# Antibody Fv design against the flagellar export chaperone FlgN

Target, FlgN from Enterocloster (possibly a single domain): MRAPAELLPVLVRLADVLKRLNRAEEEKAAAASQGHHQLLDPILTEEQALILELRGLEQRRLSVLKAAGLEQATVSQLLEQEDNEGKERLSPVFEELTQAAGRLRETKESADRILNVRLRQIQHISGLSGGPHYDEYG

Starting Fv, numbered sequentially along each chain: VH: EVQLQQSGAELARPGASVKLSCKASGYTFTDSAMQWVKQRPGQGLEWIGAIFIENGITRYIQNFKGKATLTADKSSSTAYMQLSSLASEDSAVYYCARSAPGEDPSLMRYWGQGTSVTVSS VL: DIVMTQSPASLSMAIGEKVTIRCITSTDVKYSLNWYQQKPGEPPKLLISEATIRAPGVPSRFSSSGYGTDFVFTIENMLSEDVADYYCLQYGFFPLTFGGGTKLEIK

Backbone model:
């Protein structure tokens, strides 16, 4: 069964939100290292709004997949059901999500718990990560 | 079904403040942002701002910073917008809007019926 | 802030004709674009979300396409009940911004 039409827009926006969170982390580091602590409040406010957007988008992703009976499908299984055009559209977004989520996990403590749960779910879906599998709490 | 019930029409004098309300029912109040939109008579739609209900974080378009203040009361499932220092250009219909449960919180899917604010000298 | 250029500002069409409305954004908003219909005295009604996804209950004669900065909204076979104002909205970035609107009338 092909991925629902609603999935691609959600994945694209998830990737965008994750990249914006990564930029916020870079801005925090720059502000702190330059002694511009007055800039931290706007950056932290942006970050908290992005975390809420990420949470809502992840819930939408799960809802879209569940409605299509694909809640348990891996990225490999989803891609296997796509034609070449579908694979060309979805593969880059899954790869982008994996890279953005990985980068954010390395540098972010305040959202780590929420992102680790979602990163684990994304990595379970994405065979593209190719990394070791693990239980988030194990 | 999500329903948004807005407070009644307001008549105010220049310089006064009004506080508009938007009561949500039918779904979990905290899973989304409540957004506010202005429409002057015969004119288009203008986004004012949003409040993310769970943590109270607000966003405003620049020309409403200092004019509008967004708050929410989780216990009553009600969002509020206070408009301060009212002037004739603030005369408009004001809408609240929000997303569905499990949807991108930035989507405006459900809308209140609108509240008319009239500022007269 | 993202500037939205919606065209045309007004449009007169006969029943059964095809309506085309365009929305151009100043920045790439990917799929984060909605279309709303508003009739006099009523709140806006979401017709299309995520650039191409028709809202539940919206007739199939309404459609939209586009990605990034250039979006097209279409009504096939206009009906008298389609007389309304139409707005695009980008929600990819705060602050959210509306297009200037299109008033659709019967010729």
């Amino acid at each position: 069964m092909r991925a629902p039409a609603e999935l691609l827009p959600v994945l694209v926006r998830l990737a965008d939100v994750l990249k914006r969170l990564n930029r916020a982390e870079e801005e925090k580091a720059a502000a702190a290292s330059q002694g511009h602590h007055q800039l931290l409040d706007p950056i932290l406010t942006e970050e908290q709004a992005l975390i809420l957007e990420l949470r809502g988008l992840e819930q939408r992703r799960l809802s879209v997949l569940k409605a299509a009976g694909l809640e348990q499908a891996t990225v490999s299984q989803l891609l296997e059901q796509e034609d070449n055009e579908g694979k060309e559209r979805l593969s880059p977004v899954f790869e982008e999500l994996t890279q953005a989520a990985g980068r954010l996990r390395e540098t972010k403590e305040s959202a780590d718990r929420i992102l680790n749960v979602r990163l684990r779910q994304i990595q379970h879906i994405s065979g593209l990560s190719g990394g070791p599998h693990y239980d988030e709490y194990g | 079904e999500v329903q948004l019930q807005q407070s009644g029409a307001e008549l105010a004098r220049p310089g006064a403040s009004v506080k508009l309300s938007c009561k949500a029912s039918g779904y979990t109040f905290t899973d989304s942002a409540m957004q506010w939109v202005k429409q002057r008579p015969g004119q288009g739609l203008e986004w004012i701002g949003a409040i993310f209900i769970e943590n109270g974080i607000t966003r405003y378009i620049q020309n409403f910073k200092g004019k509008a203040t967004l708050t929410a009361d989780k216990s009553s499932s009600t969002a509020y917008m206070q408009l301060s220092s009212l002037a004739s250009e603030d005369s408009a219909v004001y809408y609240c809007a929000r997303s569905a449960p499990g949807e991108d919180p930035s989507l405006m899917r459900y809308w209140g019926q609108g509240t008319s604010v009239t500022v007269s000298s | 802030d993202i500037v939205m250029t919606q065209s045309p500002a007004s449009l007169s069409m006969a029943i059964g004709e095809k309506v085309t409305i365009r929305c151009i954004t100043s920045t790439d908003v990917k799929y984060s674009l909605n279309w709303y219909q508003q009739k006099p005295g009523e709140p806006p009604k979401l017709l299309i979300s995520e650039a191409t996804i028709r809202a539940p209950g919206v007739p199939s004669r309404f459609s939209s396409s586009g990605y990034g900065t250039d979006f097209v909204f279409t009504i096939e076979n206009m009906l008298s009940e389609d007389v309304a104002d139409y707005y695009c909205l980008q929600y990819g970035f705060f602050p959210l911004t509306f297009g200037g609107g299109t008033k659709l009338e019967i010729k």

Every structure and binding outcome here comes from computation, and none has been measured.

## The light-chain loops

Round 1. Introduced into the binder, light K30A + F93L gives a predicted affinity that is severely compromised. In the starting design, light K30 in CDR-L1 lies against target V12 and D16, and light F93 in CDR-L3 rests on target R20. Alanine lacks the reach of lysine and its charge, which suits a nearby aspartate, while leucine offers arginine no flat ring. The variant cannot be placed reliably on the target, so its contacts are unknown, and either edit could be responsible.

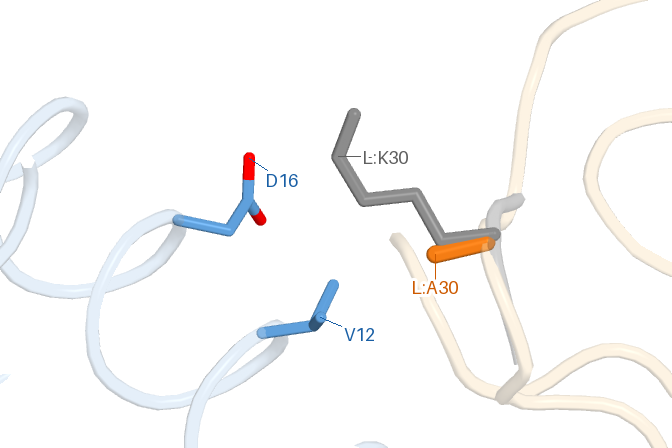
Light K30A near target V12 and D16, with the variant laid onto the earlier pose (old side chain gray, new one orange, target residues blue). Throughout, dashed lines are the polar contacts of just the one model drawn; the text counts only contacts that most of the models share.

Round 2. If light Y31Q is made, binding to the target is predicted to be far poorer. Light Y31 covers target L8, P9 and V12, a nonpolar patch on a helix. With glutamine there, no dependable binding pose emerges. Since this is a single edit, the loss belongs to this position. A broad aromatic ring probably shields the patch in a way that a narrow, polar amide cannot.

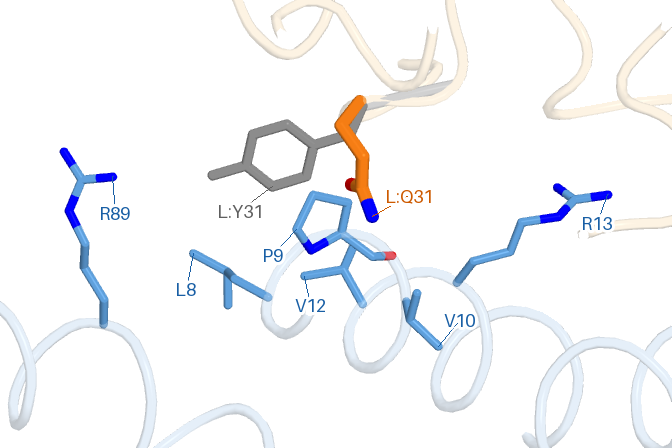
Light Y31Q laid onto the earlier pose, with target L8, P9, V10, V12, R13 and R89.

Round 3. Carrying light Y91H + F94G, the binder is expected to attach to the target much less firmly. Light Y91 leans on target R13 and hydrogen-bonds to it through the backbone, while light F94 only grazes target E53. The variant's position on the target is uncertain. Shrinking one ring and removing another may unsettle CDR-L3, especially as glycine adds flexibility, but the two effects cannot be separated.

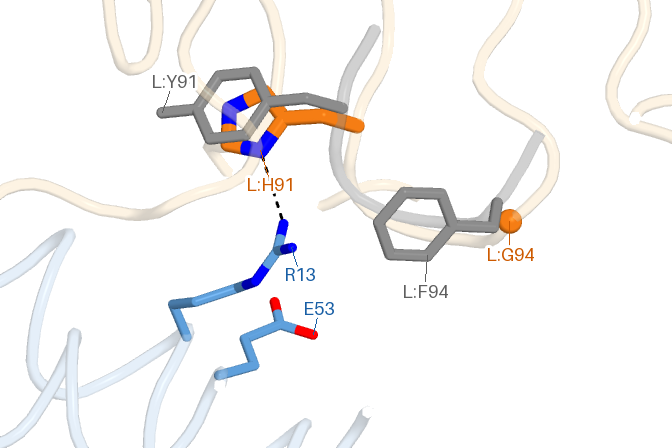
Light Y91H + F94G, with target R13 and E53.

Round 4. As a variant of the baseline, light I53T is modelled as a stronger binder of the target. Light I53 in CDR-L2 sits against target A5 and E6, whereas threonine keeps only E6. Light E50 also loses its contact with target P9. A small polar residue may be a reasonable neighbor for glutamate, but the contacts shrink and do not explain the gain. Light I53T enters the baseline.

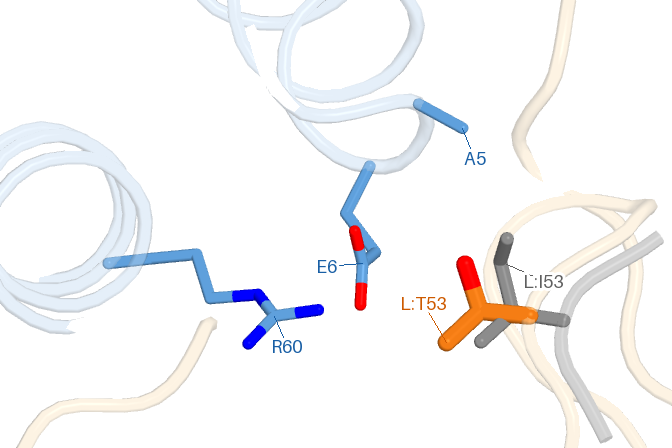
Light I53T, with target A5, E6 and R60.

## Heavy CDR-H3 and the neighboring light chain

Round 5. For the heavy S106Y + light K30L variant, the predicted affinity declines sharply. In the baseline, heavy S106 hydrogen-bonds to target R13, and light K30 meets target V12 and D16. The variant yields no trustworthy pose. Tyrosine may be too large for the serine's place, and leucine cannot complement the charge of D16. Both replacements of light K30 accompany large losses, but each has a partner edit, so the lysine's importance remains a suspicion.

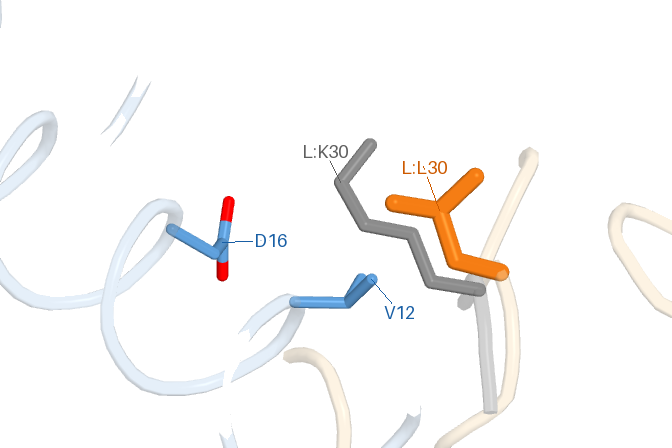
Light K30L laid onto the earlier pose, with target V12 and D16.

Round 6. Introduced into the binder, heavy E103D gives a computed affinity that is greatly improved. Heavy E103 only brushes target G56, and the aspartate brushes both G56 and R60. The clearer change is next to it in the loop: heavy P105 now settles against target G56 and L57, while heavy I57 in CDR-H2 leaves target T45. Keeping the negative charge on a shorter side chain may let CDR-H3 sit closer to the helix, where glycine leaves room for a proline ring. Heavy E103D is carried forward.

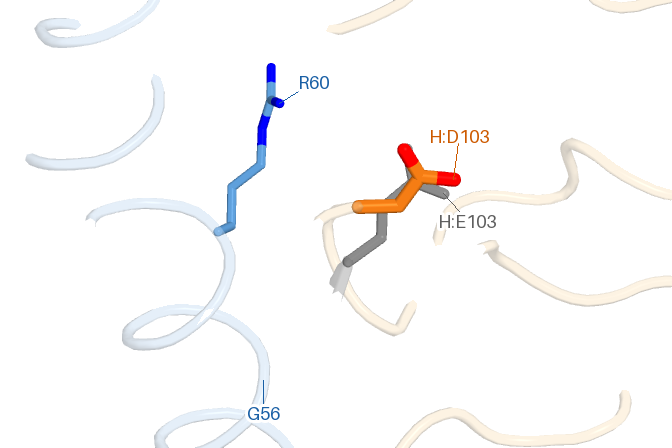
Heavy E103D, with target G56 and R60.

Round 7. If heavy G102K + light Y31R is made, binding to the target is likely to be much poorer. Heavy G102 lies at the fringe of target Q59, R60 and S63, and light Y31 covers the L8, P9 and V12 patch. The variant adopts a different pose, with the lysine against target G35 and close to the like charge of target R118. The arginine finds no lasting partner. Added positive charge may fit poorly at this arginine-rich site, although round 2 suggests that losing the tyrosine could be enough.

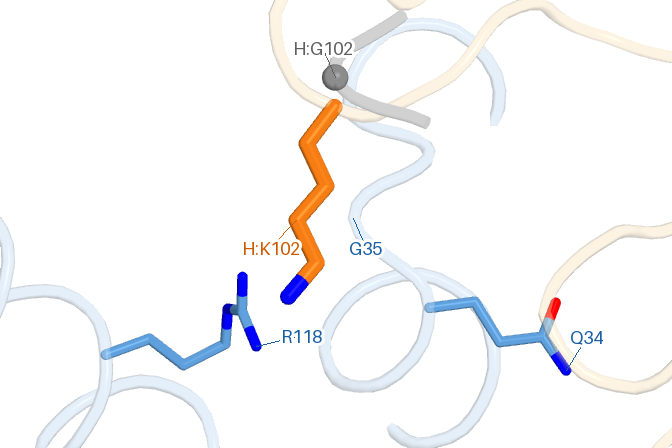
Heavy G102K, with the old binder laid onto the new pose and target Q34, G35 and R118 drawn.

Round 8. Carrying light T53I, the binder is predicted to attach to the target about as firmly as the baseline. This reverses round 4, and both side chains contact target E6. With heavy D103 present, the choice seems to matter little, so threonine's earlier advantage may depend on the rest of the design. The baseline keeps light T53.

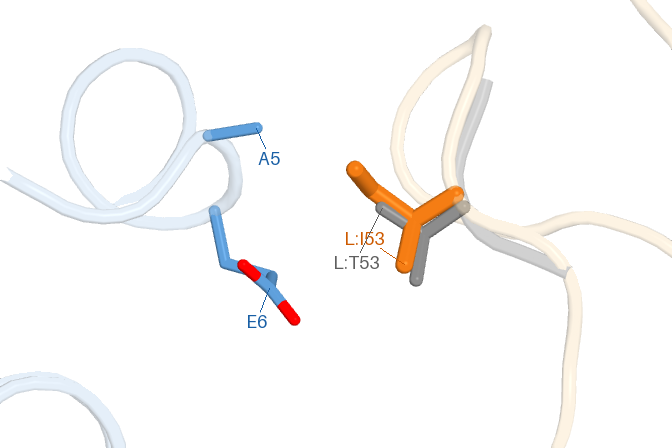
Light T53I, with target A5 and E6.

Round 9. As a variant of the baseline, light S32G is expected to be a weaker binder of the target. Light S32 makes only glancing contact with target R13, and glycine makes none that persists. Heavy I57 regains target T45, which does not offset the loss. The serine's contact is so small that its value may lie in steadying CDR-L1 beside light Y31.

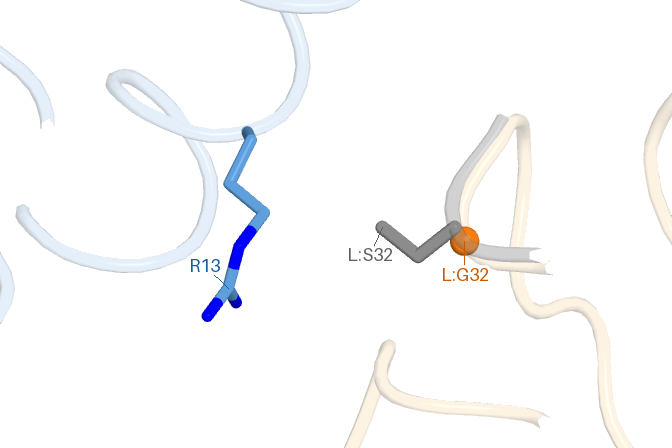
Light S32G, with target R13.

## Heavy CDR-H2 and the loops around target R13 and R20

Round 10. For the heavy F52Y + S106L variant, the predicted affinity improves. In the baseline, heavy F52 rests on target L52 alone. Tyrosine spans target A49, L52 and E53 and hydrogen-bonds to E53, as suits a ring with a hydroxyl at its tip. Nearby, heavy E54 gains target L52 and heavy I57 gains target T45.

Heavy L106 gives up the serine's hydrogen bond to target R13 and only skims R13 and E53. Heavy D104 and light Y91 lose their close packing with R13, as does light F93 with target R20. The tyrosine is a plausible source of the gain, but neither edit is tested alone. The hydrogen bond from heavy S106 is evidently dispensable here, so its loss is a poor explanation for round 5. Both edits join the baseline.

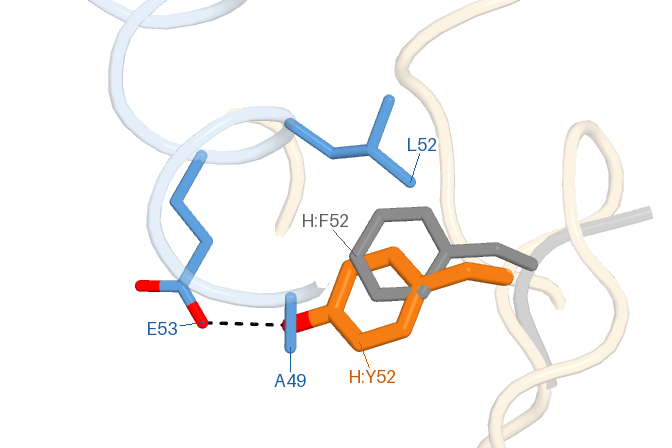
Heavy F52Y, with target A49, L52 and E53.

Round 11. Introduced into the binder, light F93H gives a modelled affinity that is essentially conserved. Phenylalanine by now just grazes target R20, and histidine does the same. Such a marginal contact appears to accept either ring, and the baseline is unchanged.

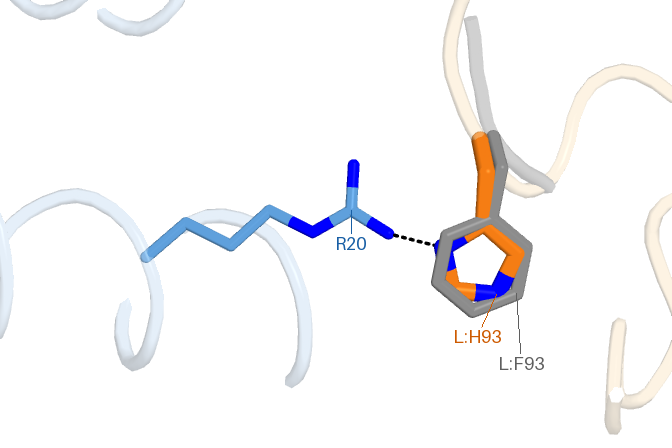
Light F93H, with target R20.

Round 12. If heavy D104S + light F93H is made, predicted binding to the target is comparable. Heavy D104 forms a salt bridge with target R13 and lies against target L57, whereas serine only brushes L57 and R60. Heavy Y52 also loses its hydrogen bond and packing with target E53. In exchange, light H93 hydrogen-bonds to target R20, and the backbones of light Y91 and G92 bond to R13. These new polar partners may make up for the salt bridge. The pair is not adopted.

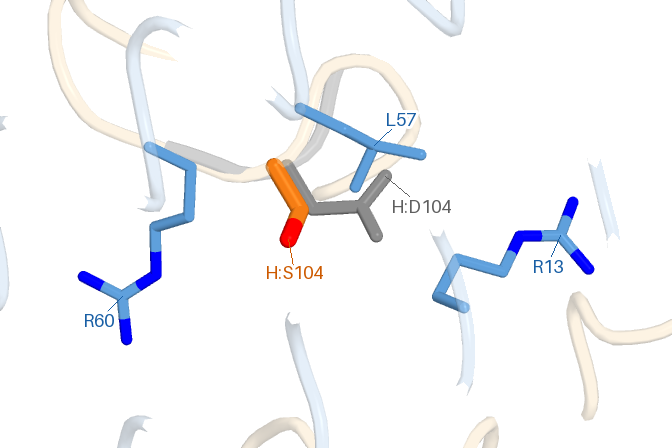
Heavy D104S, with target R13, L57 and R60.

Round 13. Carrying light G92L + F93H, the binder is expected to attach to the target with roughly equal firmness. Light L92 retains the glycine's backbone hydrogen bond to target R20 and adds contact with target D16. Light H93 bonds to R20, which the phenylalanine only grazed, and light E50 regains target P9. The extra contacts bring no clear benefit, perhaps because leucine is an indifferent partner for aspartate and exposed hydrogen bonds compete with water. The baseline stays.

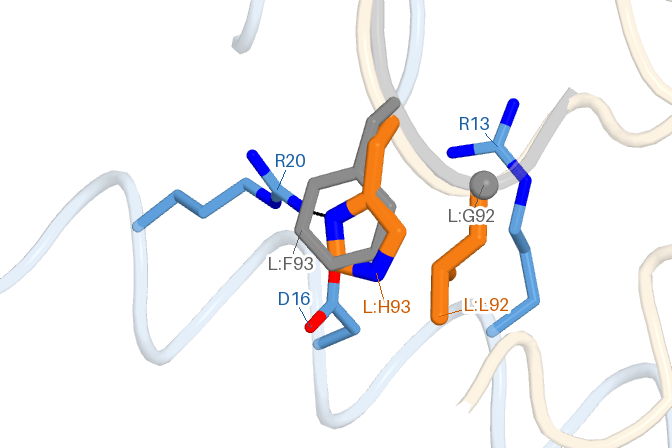
Light G92L + F93H, with target R13, D16 and R20.

Round 14. As a variant of the baseline, heavy Y52S + R59W is predicted to be a similarly effective binder of the target. Serine surrenders the tyrosine's hold on target A49, L52 and E53. Tryptophan trades the arginine's salt bridge with target E46 for a hydrogen bond to the backbone of target T45, and it covers target Q48, A49 and L52.

Elsewhere, heavy L106, light K30 and light F93 gain contact with target E53, D16 and R20 respectively, while heavy E54, I57 and D104 lose target L52, T45 and L57. The tryptophan seems to take over much of the tyrosine's surface from another position. Neither edit is kept.

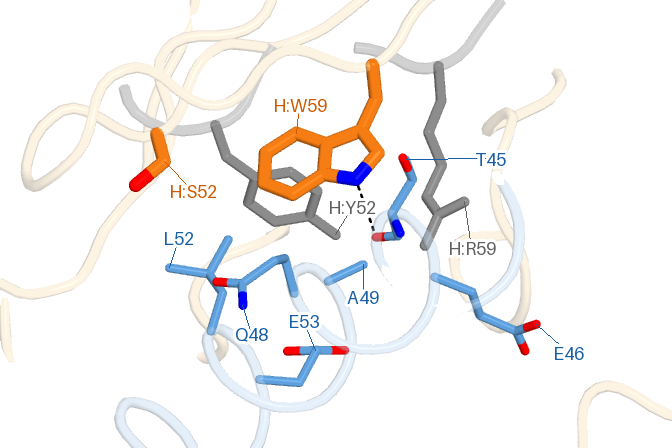
Heavy Y52S + R59W, with target T45, E46, Q48, A49, L52 and E53.

## The whole interface

The best design carries heavy F52Y + E103D + S106L and light I53T. It has a confidently modelled interface and is predicted to bind far better than the starting Fv.

Its sequence: VH: EVQLQQSGAELARPGASVKLSCKASGYTFTDSAMQWVKQRPGQGLEWIGAIYIENGITRYIQNFKGKATLTADKSSSTAYMQLSSLASEDSAVYYCARSAPGDDPLLMRYWGQGTSVTVSS VL: DIVMTQSPASLSMAIGEKVTIRCITSTDVKYSLNWYQQKPGEPPKLLISEATTRAPGVPSRFSSSGYGTDFVFTIENMLSEDVADYYCLQYGFFPLTFGGGTKLEIK

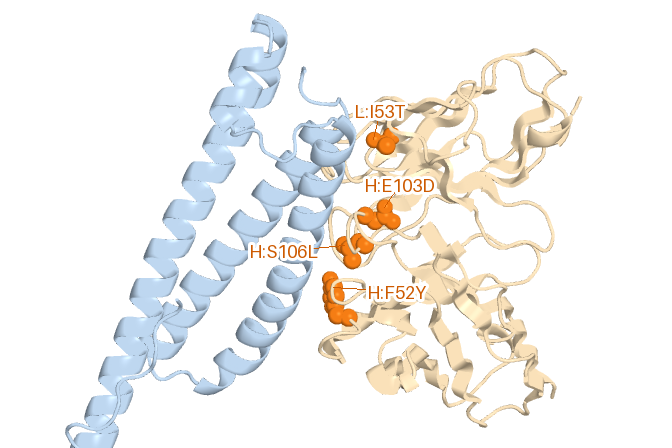
The final complex, with the target pale blue, the binder pale orange and the side chains that differ from the start as orange spheres.

The predictions favor aromatic cover on two helical patches of FlgN. Target L8, P9 and V12 suit tyrosine at light 31, with serine kept at light 32. Target A49 and L52 suit tyrosine at heavy 52, which also bonds to target E53, though tryptophan at heavy 59 paired with serine at heavy 52 does about as well. In CDR-H3, aspartate is clearly preferred to glutamate at heavy 103, with heavy P105 seated against target G56 and L57.

Complementary charges surround these contacts. Heavy D31, heavy D104 and light E50 pair with target R55, R13 and R60 respectively, and heavy R59 pairs with target E46. The bridges from heavy D104 and R59 appear replaceable when other contacts form. Target R20 takes a backbone hydrogen bond from light 92, whether glycine or leucine, and light 53 and 93 allow some latitude.

The predictions argue against a polar, nonaromatic residue at light 31 and glycine at light 32. Less certainly, because the evidence comes from paired edits, they discourage replacing light K30, shrinking light Y91 and F94 together, and placing lysine at heavy 102 or tyrosine at heavy 106.